The surface this antibody Fv covers is a patch of helices and adjoining loops on a DUF739 family protein from Gemmiger, where lysine and arginine side chains lie among nonpolar and uncharged polar ones.

Target sequence: MKGSYRELHSAIIRAGFTCSNLASAIGISPQALSHKMNGYSLFTTKEIARIGKVLNIPKNDYYTIFIEPLT

Starting Fv: VH: EVQLVESGPSLVKPSQTLSLTCSVTGDSVTSDAWNWIRKFPGNKLEFMGYILSGGYTYYKPSLKSRISITRDTSKNQYFLQLNSVTAEDTATYYCAREYYDDETGRWIIKYWGQGTSVTVSS VL: DIQMTQTTSSLSASLGDGITISCRASQDIGKFLNWYQQKPDGTVKLLIYYASRLQSGVPSRFSGSGSGTDYSLTISNLEQEDIATYFCQQGERNPTTFGGGTKLEIK

In silico complex, binder last:
């Protein structure tokens, strides 16, 4: 696992969120979100879907935001 | 089978708050996304907002100053409050359930309630 | 917001005919276009999602197509039960938006 989610962090900031309030919005702890963004655990499909909905991420950006960090 | 039923007053006076309830059976309001949508006279549909599984709400920007969507997980219900109504808020109000579709990767509004008609008039 | 335009507000057709209802988005919506049927009794059902995918339980005489900004719903072999108003909806950008609807009458 590459563990760098720079594009996700950028999307969070552009949407006016903090990591803490994004975690709350999708129903996980800030610590759980931090672990996933730092590569210590994986996002589930449901978590990715909720993040995309909350941040209004266009589907075309999903690969760059969520998949590229895994390659 | 998921069923959604809207309830609330059919007549509301201008400047008052419109309050509606969506009662859900067959699934939990803590899953997926739960929407309020209204249809104006003349058949125009307007998305109003949703509440997501973690309690996050999103509101259409033009309504944001007057709308609140909440839920009661113990009663399996979610609610719409629309403040300071005018005659322009006269519409049929629908609750609707939105699902994430794994195959397309898209959120799809799939199940709708029957709708409840609300008239705003003095 | 993304504007969704259905230029035809009503259609009349005969039983057994085929019809096509058009829907245009004000910008590219990446095929995230759904079609809904509202019967005269007020009941709303999803027909087509992701531009062309048929929802379970919907007759195969319904089909959808399109990409980019231009989409259509086709109903072949019209039946009496198809009397309804048909709406398109984009889900690509918040807030989701609907077309103005196309009312179908059978003569």
């Amino acid at each position: 696992m590459k563990g760098s989610y720079r594009e996700l962090h950028s999307a969070i900031i552009r949407a006016g969120f903090t990591c803490s309030n994004l975690a709350s919005a999708i129903g996980i702890s800030p610590q759980a979100l931090s672990h996933k963004m730092n590569g210590y655990s994986l996002f589930t499909t449901k978590e990715i879907a909720r993040i995309g909905k909350v941040l209004n991420i266009p589907k075309n950006d999903y690969y760059t935001i969520f998949i590229e960090p895994l390659t | 089978e998921v069923q959604l039923v809207e309830s609330g007053p059919s007549l509301v006076k201008p400047s008052q708050t419109l309050s509606l309830t969506c009662s859900v059976t067959g699934d939990s309001v803590t899953s997926d996304a739960w929407n309020w949508i209204r249809k104006f006279p003349g058949n125009k549909l307007e998305f109003m907002g949703y509440i997501l599984s973690g309690g996050y709400t999103y509101y259409k920007p033009s309504l944001k100053s007057r709308i609140s969507i909440t839920r009661d997980t113990s009663k399996n219900q979610y609610f719409l409050q629309l403040n300071s109504v005018t005659a322009e808020d006269t519409a049929t109000y629908y609750c609707a359930r939105e699902y994430y579709d794994d195959e397309t990767g898209r959120w799809i509004i799939k199940y709708w309630g029957q709708g409840t008609s609300v008239t705003v008039s003095s | 917001d993304i504007q969704m335009t259905q230029t035809t507000s009503s259609l009349s057709a005969s039983l057994g005919d085929g019809i096509t209802i058009s829907c245009r988005a004000s910008q590219d919506i990446g095929k995230f276009l759904n079609w809904y049927q509202q019967k005269p009794d007020g009941t709303v059902k999803l027909l087509i999602y992701y531009a062309s995918r048929l929802q379970s339980g919907v007759p195969s005489r319904f089909s959808g197509s399109g990409s980019g900004t231009d989409y259509s719903l086709t109903i072949s072999n019209l039946e009496q039960e198809d009397i309804a108003t048909y709406f398109c909806q984009q889900g690509e950008r918040n807030p989701t938006t609907f077309g103005g609807g196309t009312k179908l009458e059978i003569k």

Nothing here has been measured: the structures and all effects on binding are a model's predictions. Residues are numbered sequentially along each chain, not by an antibody scheme. Binder residues carry VH or VL, and those without a chain label belong to the target. The starting Fv is the current lead until a design improves on it.

What does VH Y50F/Y56S, a pair of changes in CDR-H2, do to the starting Fv?

Predicted affinity is lower, and neither change is kept. VH Y50 lies against K53, while the ring of VH Y56 covers a nonpolar cluster of F17, A25 and V54. The new design cannot be placed reliably on the target. Serine is probably too small to cover that cluster, though the hydroxyl lost from VH Y50 may also matter.

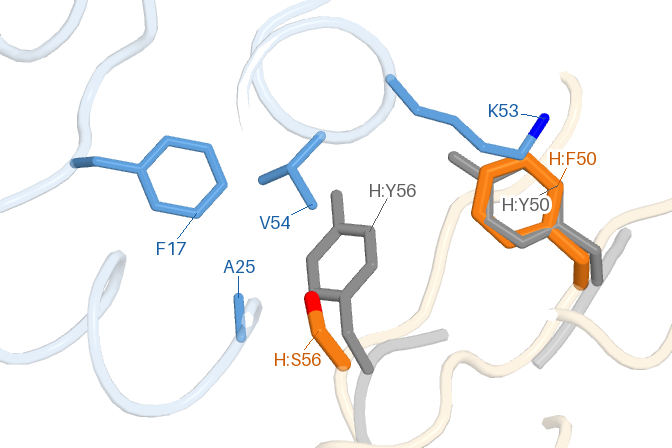
VH Y50F/Y56S beside F17, A25, K53 and V54, with old side chains gray, new ones orange and target residues blue. Dashes in these pictures mark polar contacts in a single prediction; the text follows the consensus of the predictions, so the two can differ.

How does VH S53T/Y56L compare with the current lead?

Its predicted affinity is far lower, so the starting Fv stays. VH S53 had formed a hydrogen bond with R50, and VH Y56 had covered the nonpolar cluster. No dependable structure shows what replaces these contacts. Leucine may fit less well than a flat ring, or threonine's added methyl may disturb the hydrogen bond.

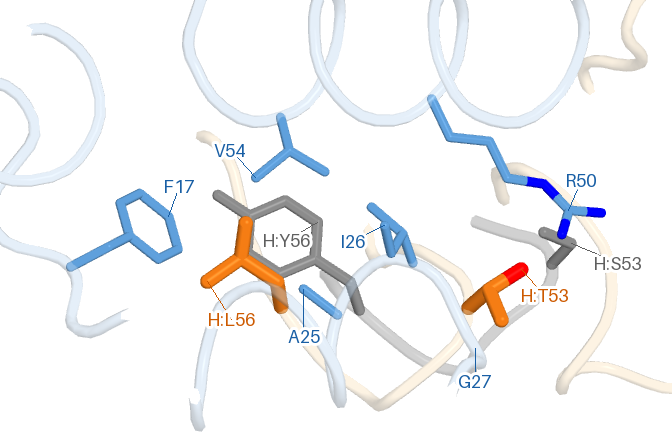
VH S53T/Y56L with F17, A25, I26, G27, R50 and V54.

What happens with VH S53Y alone?

Predicted affinity is about the same, and the change is not adopted. The tyrosine rests against R50 where serine had made a hydrogen bond, apparently trading one interaction for another of similar worth.

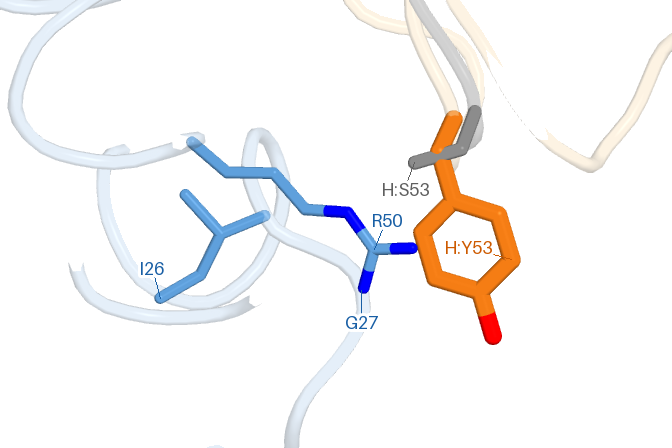
VH S53Y near I26, G27 and R50.

What follows from pairing VH Y56M with VL N94E?

The pair has lower predicted affinity and is dropped. VL N94, in CDR-L3, had only grazed K53 and N56, and the new binding arrangement is uncertain. Flexible methionine may be a poor substitute for the ring over F17, A25 and V54. All three designs replacing VH Y56 lose ground, which suggests that it matters, although each includes a second change.

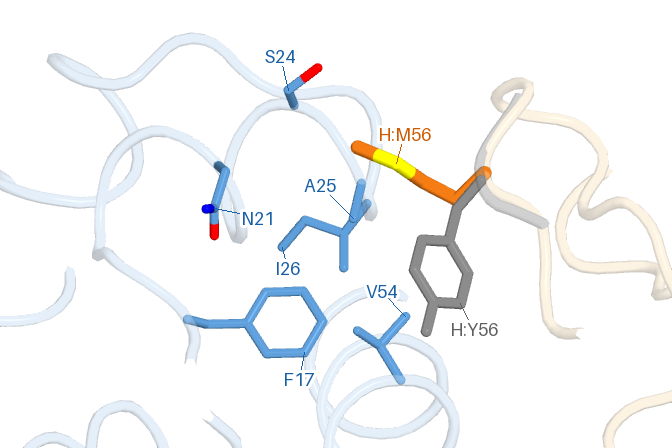
VH Y56M, overlaid on the earlier design's pose, with F17, A25 and V54 among the surrounding residues.

How does the Fv respond to VH Y100L in CDR-H3?

Predicted affinity is higher, making this the current lead. Leucine sits against A49 just as tyrosine did, and elsewhere VL N94 gains a hydrogen bond to the backbone of K53. The smaller side chain may let the Fv settle so that VL engages more closely.

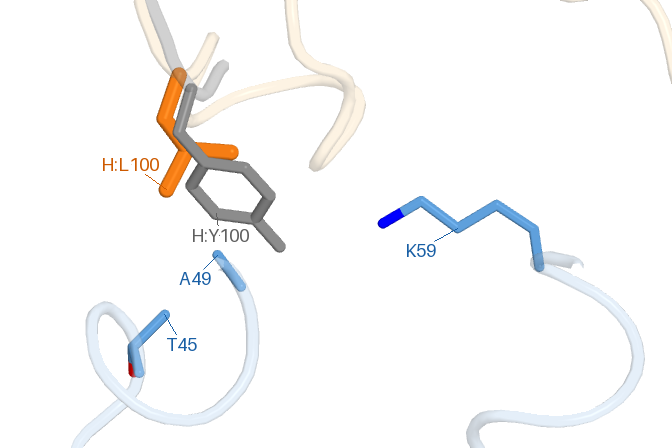
VH Y100L with T45, A49 and K59.

Starting from that lead, what comes of VH L100V with VL R93L?

Predicted affinity is much lower, and both changes are discarded. VH L100 had contacted A49, whereas VL R93 had only brushed N56 and P58. The model finds no convincing placement for this design. Valine, shorter and branched nearer the backbone, may reach A49 poorly, but its effect cannot be separated from the VL change.

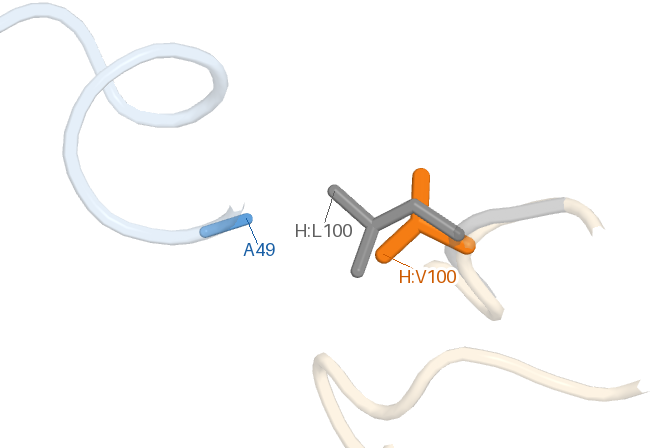
VH L100V beside A49, superimposed on the earlier design's pose.

And what of VH L100F by itself?

This gives far lower predicted affinity, so leucine stays. No trustworthy complex emerges to show how phenylalanine meets A49. Since leucine outperforms both tyrosine and phenylalanine, the site seems to prefer a medium aliphatic side chain to a ring, with shape counting for more than hydrophobicity alone.

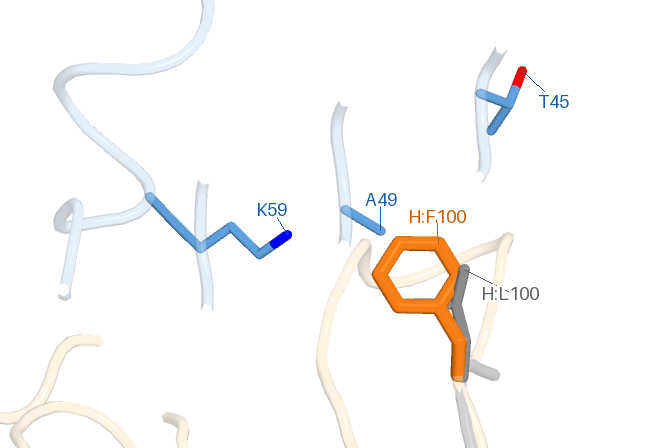
VH L100F laid onto the earlier design's pose, with T45, A49 and K59.

What is the effect of VH L52F together with VL F32D?

The design has higher predicted affinity and becomes the current lead. VH L52 had leaned on K53 alone, while phenylalanine spans R50, K53 and V54, and VH D32 gains a salt bridge to R50. A broad ring suits the long hydrocarbon stems of arginine and lysine. VL position 32, in CDR-L1, makes no consistent target contact before or after, so the visible gains are in VH, though either change could contribute.

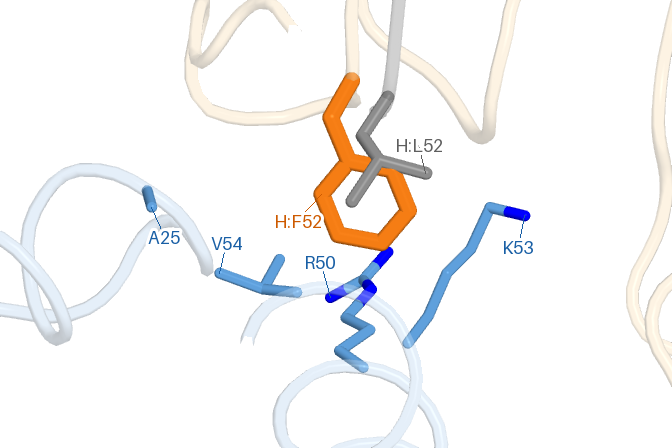
VH L52F among A25, R50, K53 and V54.

Where does VH F52S/R106Y leave the Fv?

Predicted affinity ends up far lower, and the lead is unchanged. Serine removes the ring spanning R50, K53 and V54. Tyrosine replaces an arginine that touched K59 but also brought two positive charges close together. Lost packing may outweigh any relief of repulsion, although the new complex is too uncertain to confirm this.

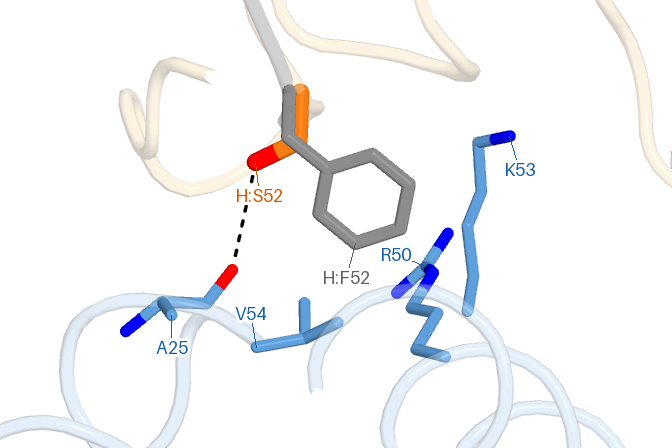
VH F52S with A25, R50, K53 and V54.

What does the single change VL E92L do?

It makes predicted affinity much lower and is rejected. The glutamate had lain against K59 and formed a hydrogen bond with its backbone, whereas leucine only skims N56 and K59. A hydrocarbon side chain cannot accept that bond, so CDR-L3 probably loses a polar anchor.

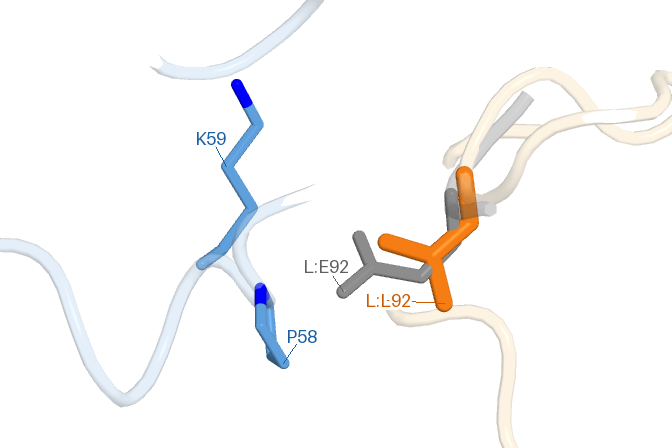
VL E92L next to P58 and K59.

How does VH E98T/L100V fare?

Far lower predicted affinity rules it out. VH E98 had formed a salt bridge with K53, and VH L100 had contacted K46 and A49. The new contacts cannot be established, but short, neutral threonine cannot keep a salt bridge. Valine has now appeared in two large losses, though never alone, so either change may be responsible.

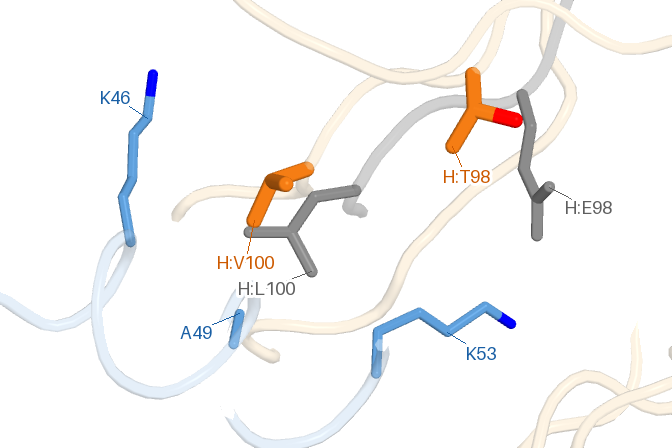
VH E98T/L100V with K46, A49 and K53.

What results from combining VH S53F/G105L with VL R93L?

Predicted affinity is higher, and all three changes enter the current lead. VH S53 had by now only a faint contact with R50, while phenylalanine lies across I26, G27 and R50. VH L105 reaches T45, where glycine had merely grazed K59. VL L93 gives up arginine's hydrogen bond to N56 but nestles against both N56 and P58.

The added packing seems to outweigh the loss of that bond and of the salt bridge between VH D32 and R50, though no single change can claim the gain. VL R93L is evidently tolerated here, which casts more suspicion on its earlier partner, VH L100V.

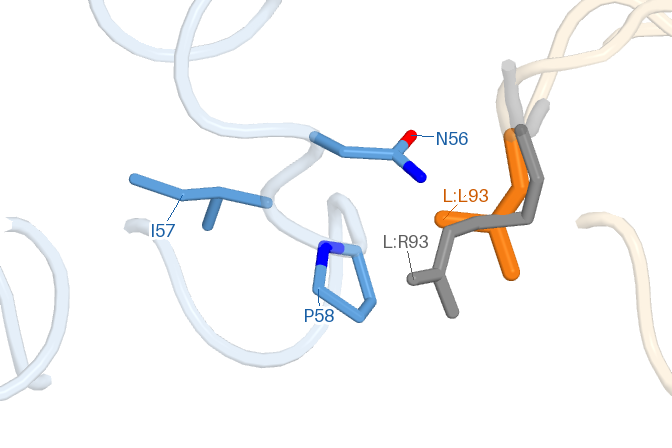
VL R93L alongside N56, I57 and P58.

What happens when VH F52W/W107D is applied to this lead?

Predicted affinity is lower, and the pair is set aside. VH W52 touches the same R50, K53 and V54 as phenylalanine did. VH W107 had covered A49, R50 and K53 and formed a hydrogen bond with the A49 backbone, whereas aspartate meets only K53, with a salt bridge. Elsewhere VH D102 gains a salt bridge to K46, while VL D32 loses one that it has formed with K59 in the current lead. The new charge pairs probably cannot repay the loss of a large ring that both packs and donates a hydrogen bond.

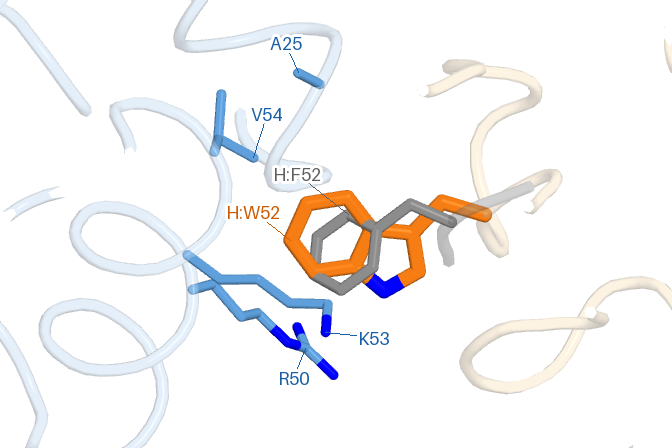
VH F52W with A25, R50, K53 and V54.

How does VH G54K with VL E92Q/N94Q compare?

Predicted affinity is essentially level, so the lead stands. VH K54 contacts G27, where glycine had brushed S24 and A25. VL Q92 loses the salt bridge that glutamate now makes with K59 but keeps the packing and backbone hydrogen bond, unlike leucine earlier. VL Q94 preserves asparagine's contacts with K53 and N56 and adds a hydrogen bond to K53. The charge of VH R106 no longer crowds K59, and VL L93 loses its packing on N56. These gains and losses may cancel.

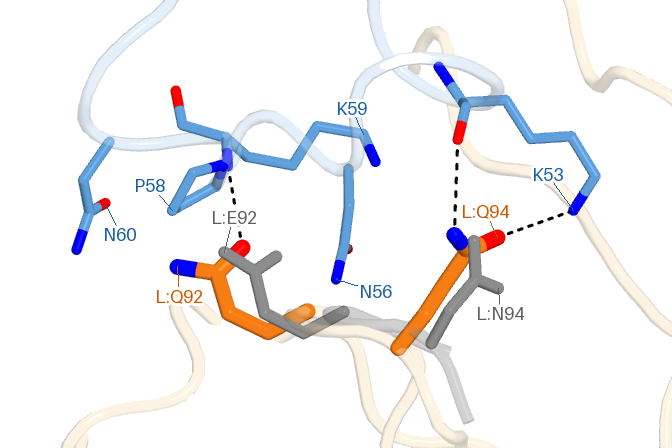
VL E92Q/N94Q with K53, N56, P58, K59 and N60.

What about VH G54S with VL G30S?

Higher predicted affinity makes this the current lead. VH S54 turns glycine's glancing contact into packing on A25 and a hydrogen bond to its backbone. VL S30 rests against K59, where glycine had no persistent contact. Both serines plausibly fill small gaps at the rim, but their separate shares are unknown.

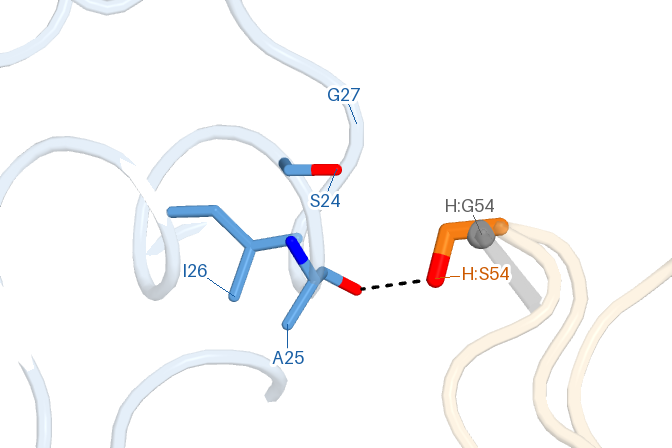
VH G54S beside S24, A25, I26 and G27.

What does VH D102E with VL G91S bring?

Predicted affinity hardly moves, and neither change is carried forward. The original residues made no lasting target contact, while VH E102 forms a salt bridge with K46 and VL S91 lightly touches K59. The salt bridge may earn little because both charges are already well served by water.

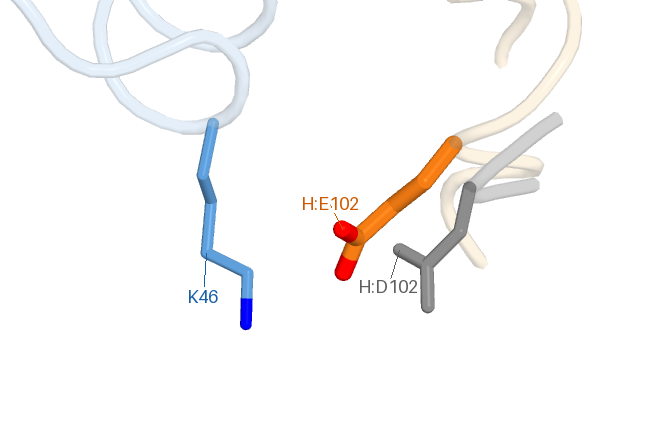
VH D102E and K46.

How does VH R106S affect the current lead?

It leaves predicted affinity about the same, so arginine is retained. Serine removes the positive charge near K59 along with most of the contact there. VH L105 gains packing on Y62, and VL S30 exchanges its K59 contact for a hydrogen bond to N60. Reduced repulsion and new contacts appear to balance the lost packing.

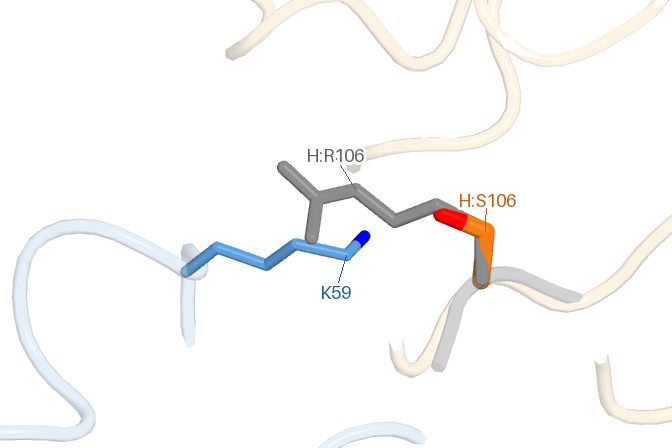
VH R106S and K59.

The best design overall carries VH L52F/S53F/G54S/Y100L/G105L and VL G30S/F32D/R93L. Its predicted affinity is far higher than that of the starting Fv, and its interface is modelled with confidence.

Final Fv: VH: EVQLVESGPSLVKPSQTLSLTCSVTGDSVTSDAWNWIRKFPGNKLEFMGYIFFSGYTYYKPSLKSRISITRDTSKNQYFLQLNSVTAEDTATYYCAREYLDDETLRWIIKYWGQGTSVTVSS VL: DIQMTQTTSSLSASLGDGITISCRASQDISKDLNWYQQKPDGTVKLLIYYASRLQSGVPSRFSGSGSGTDYSLTISNLEQEDIATYFCQQGELNPTTFGGGTKLEIK

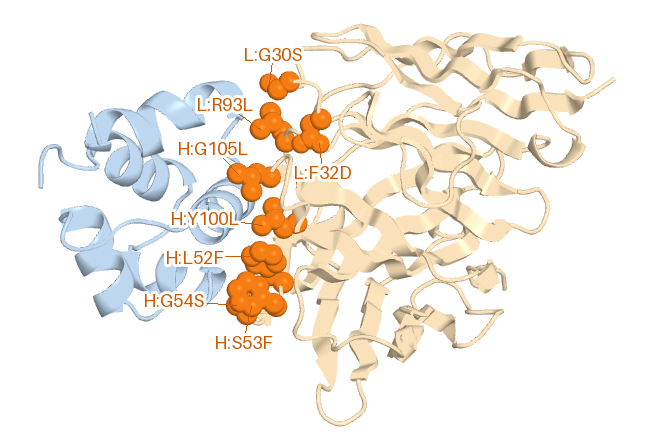
The whole final complex, with the target pale blue, the binder pale orange and side chains that differ from the start as orange spheres.

On this target, the predictions favor aromatic cover over the helix bearing A49, R50, K53 and V54 and over neighboring F17, A25 and I26. VH Y50, VH F52, VH F53, VH Y56 and VH W107 supply it, while acidic VH E98 pairs with K53. Leucine suits VH position 100, against K46 and A49, and also adds packing at VH position 105 and VL position 93. Around this core, the favored polar side chains reach the target's backbone: VH S54 to A25, VL N94 to K53 and VL E92 to K59, whose charge is met by both VL E92 and VL D32.

The clearest things to avoid, each shown by a single change, are an aromatic ring at VH position 100 and nonpolar leucine at VL position 92. Combined changes also argue against removing the rings at VH positions 52, 56 and 107, shortening VH L100 or neutralizing VH E98. Although the surface is rich in positive charge, adding a salt bridge or removing a like charge does not reliably raise predicted affinity. The predictions instead favor well-fitted packing supported by hydrogen bonds to the target's backbone.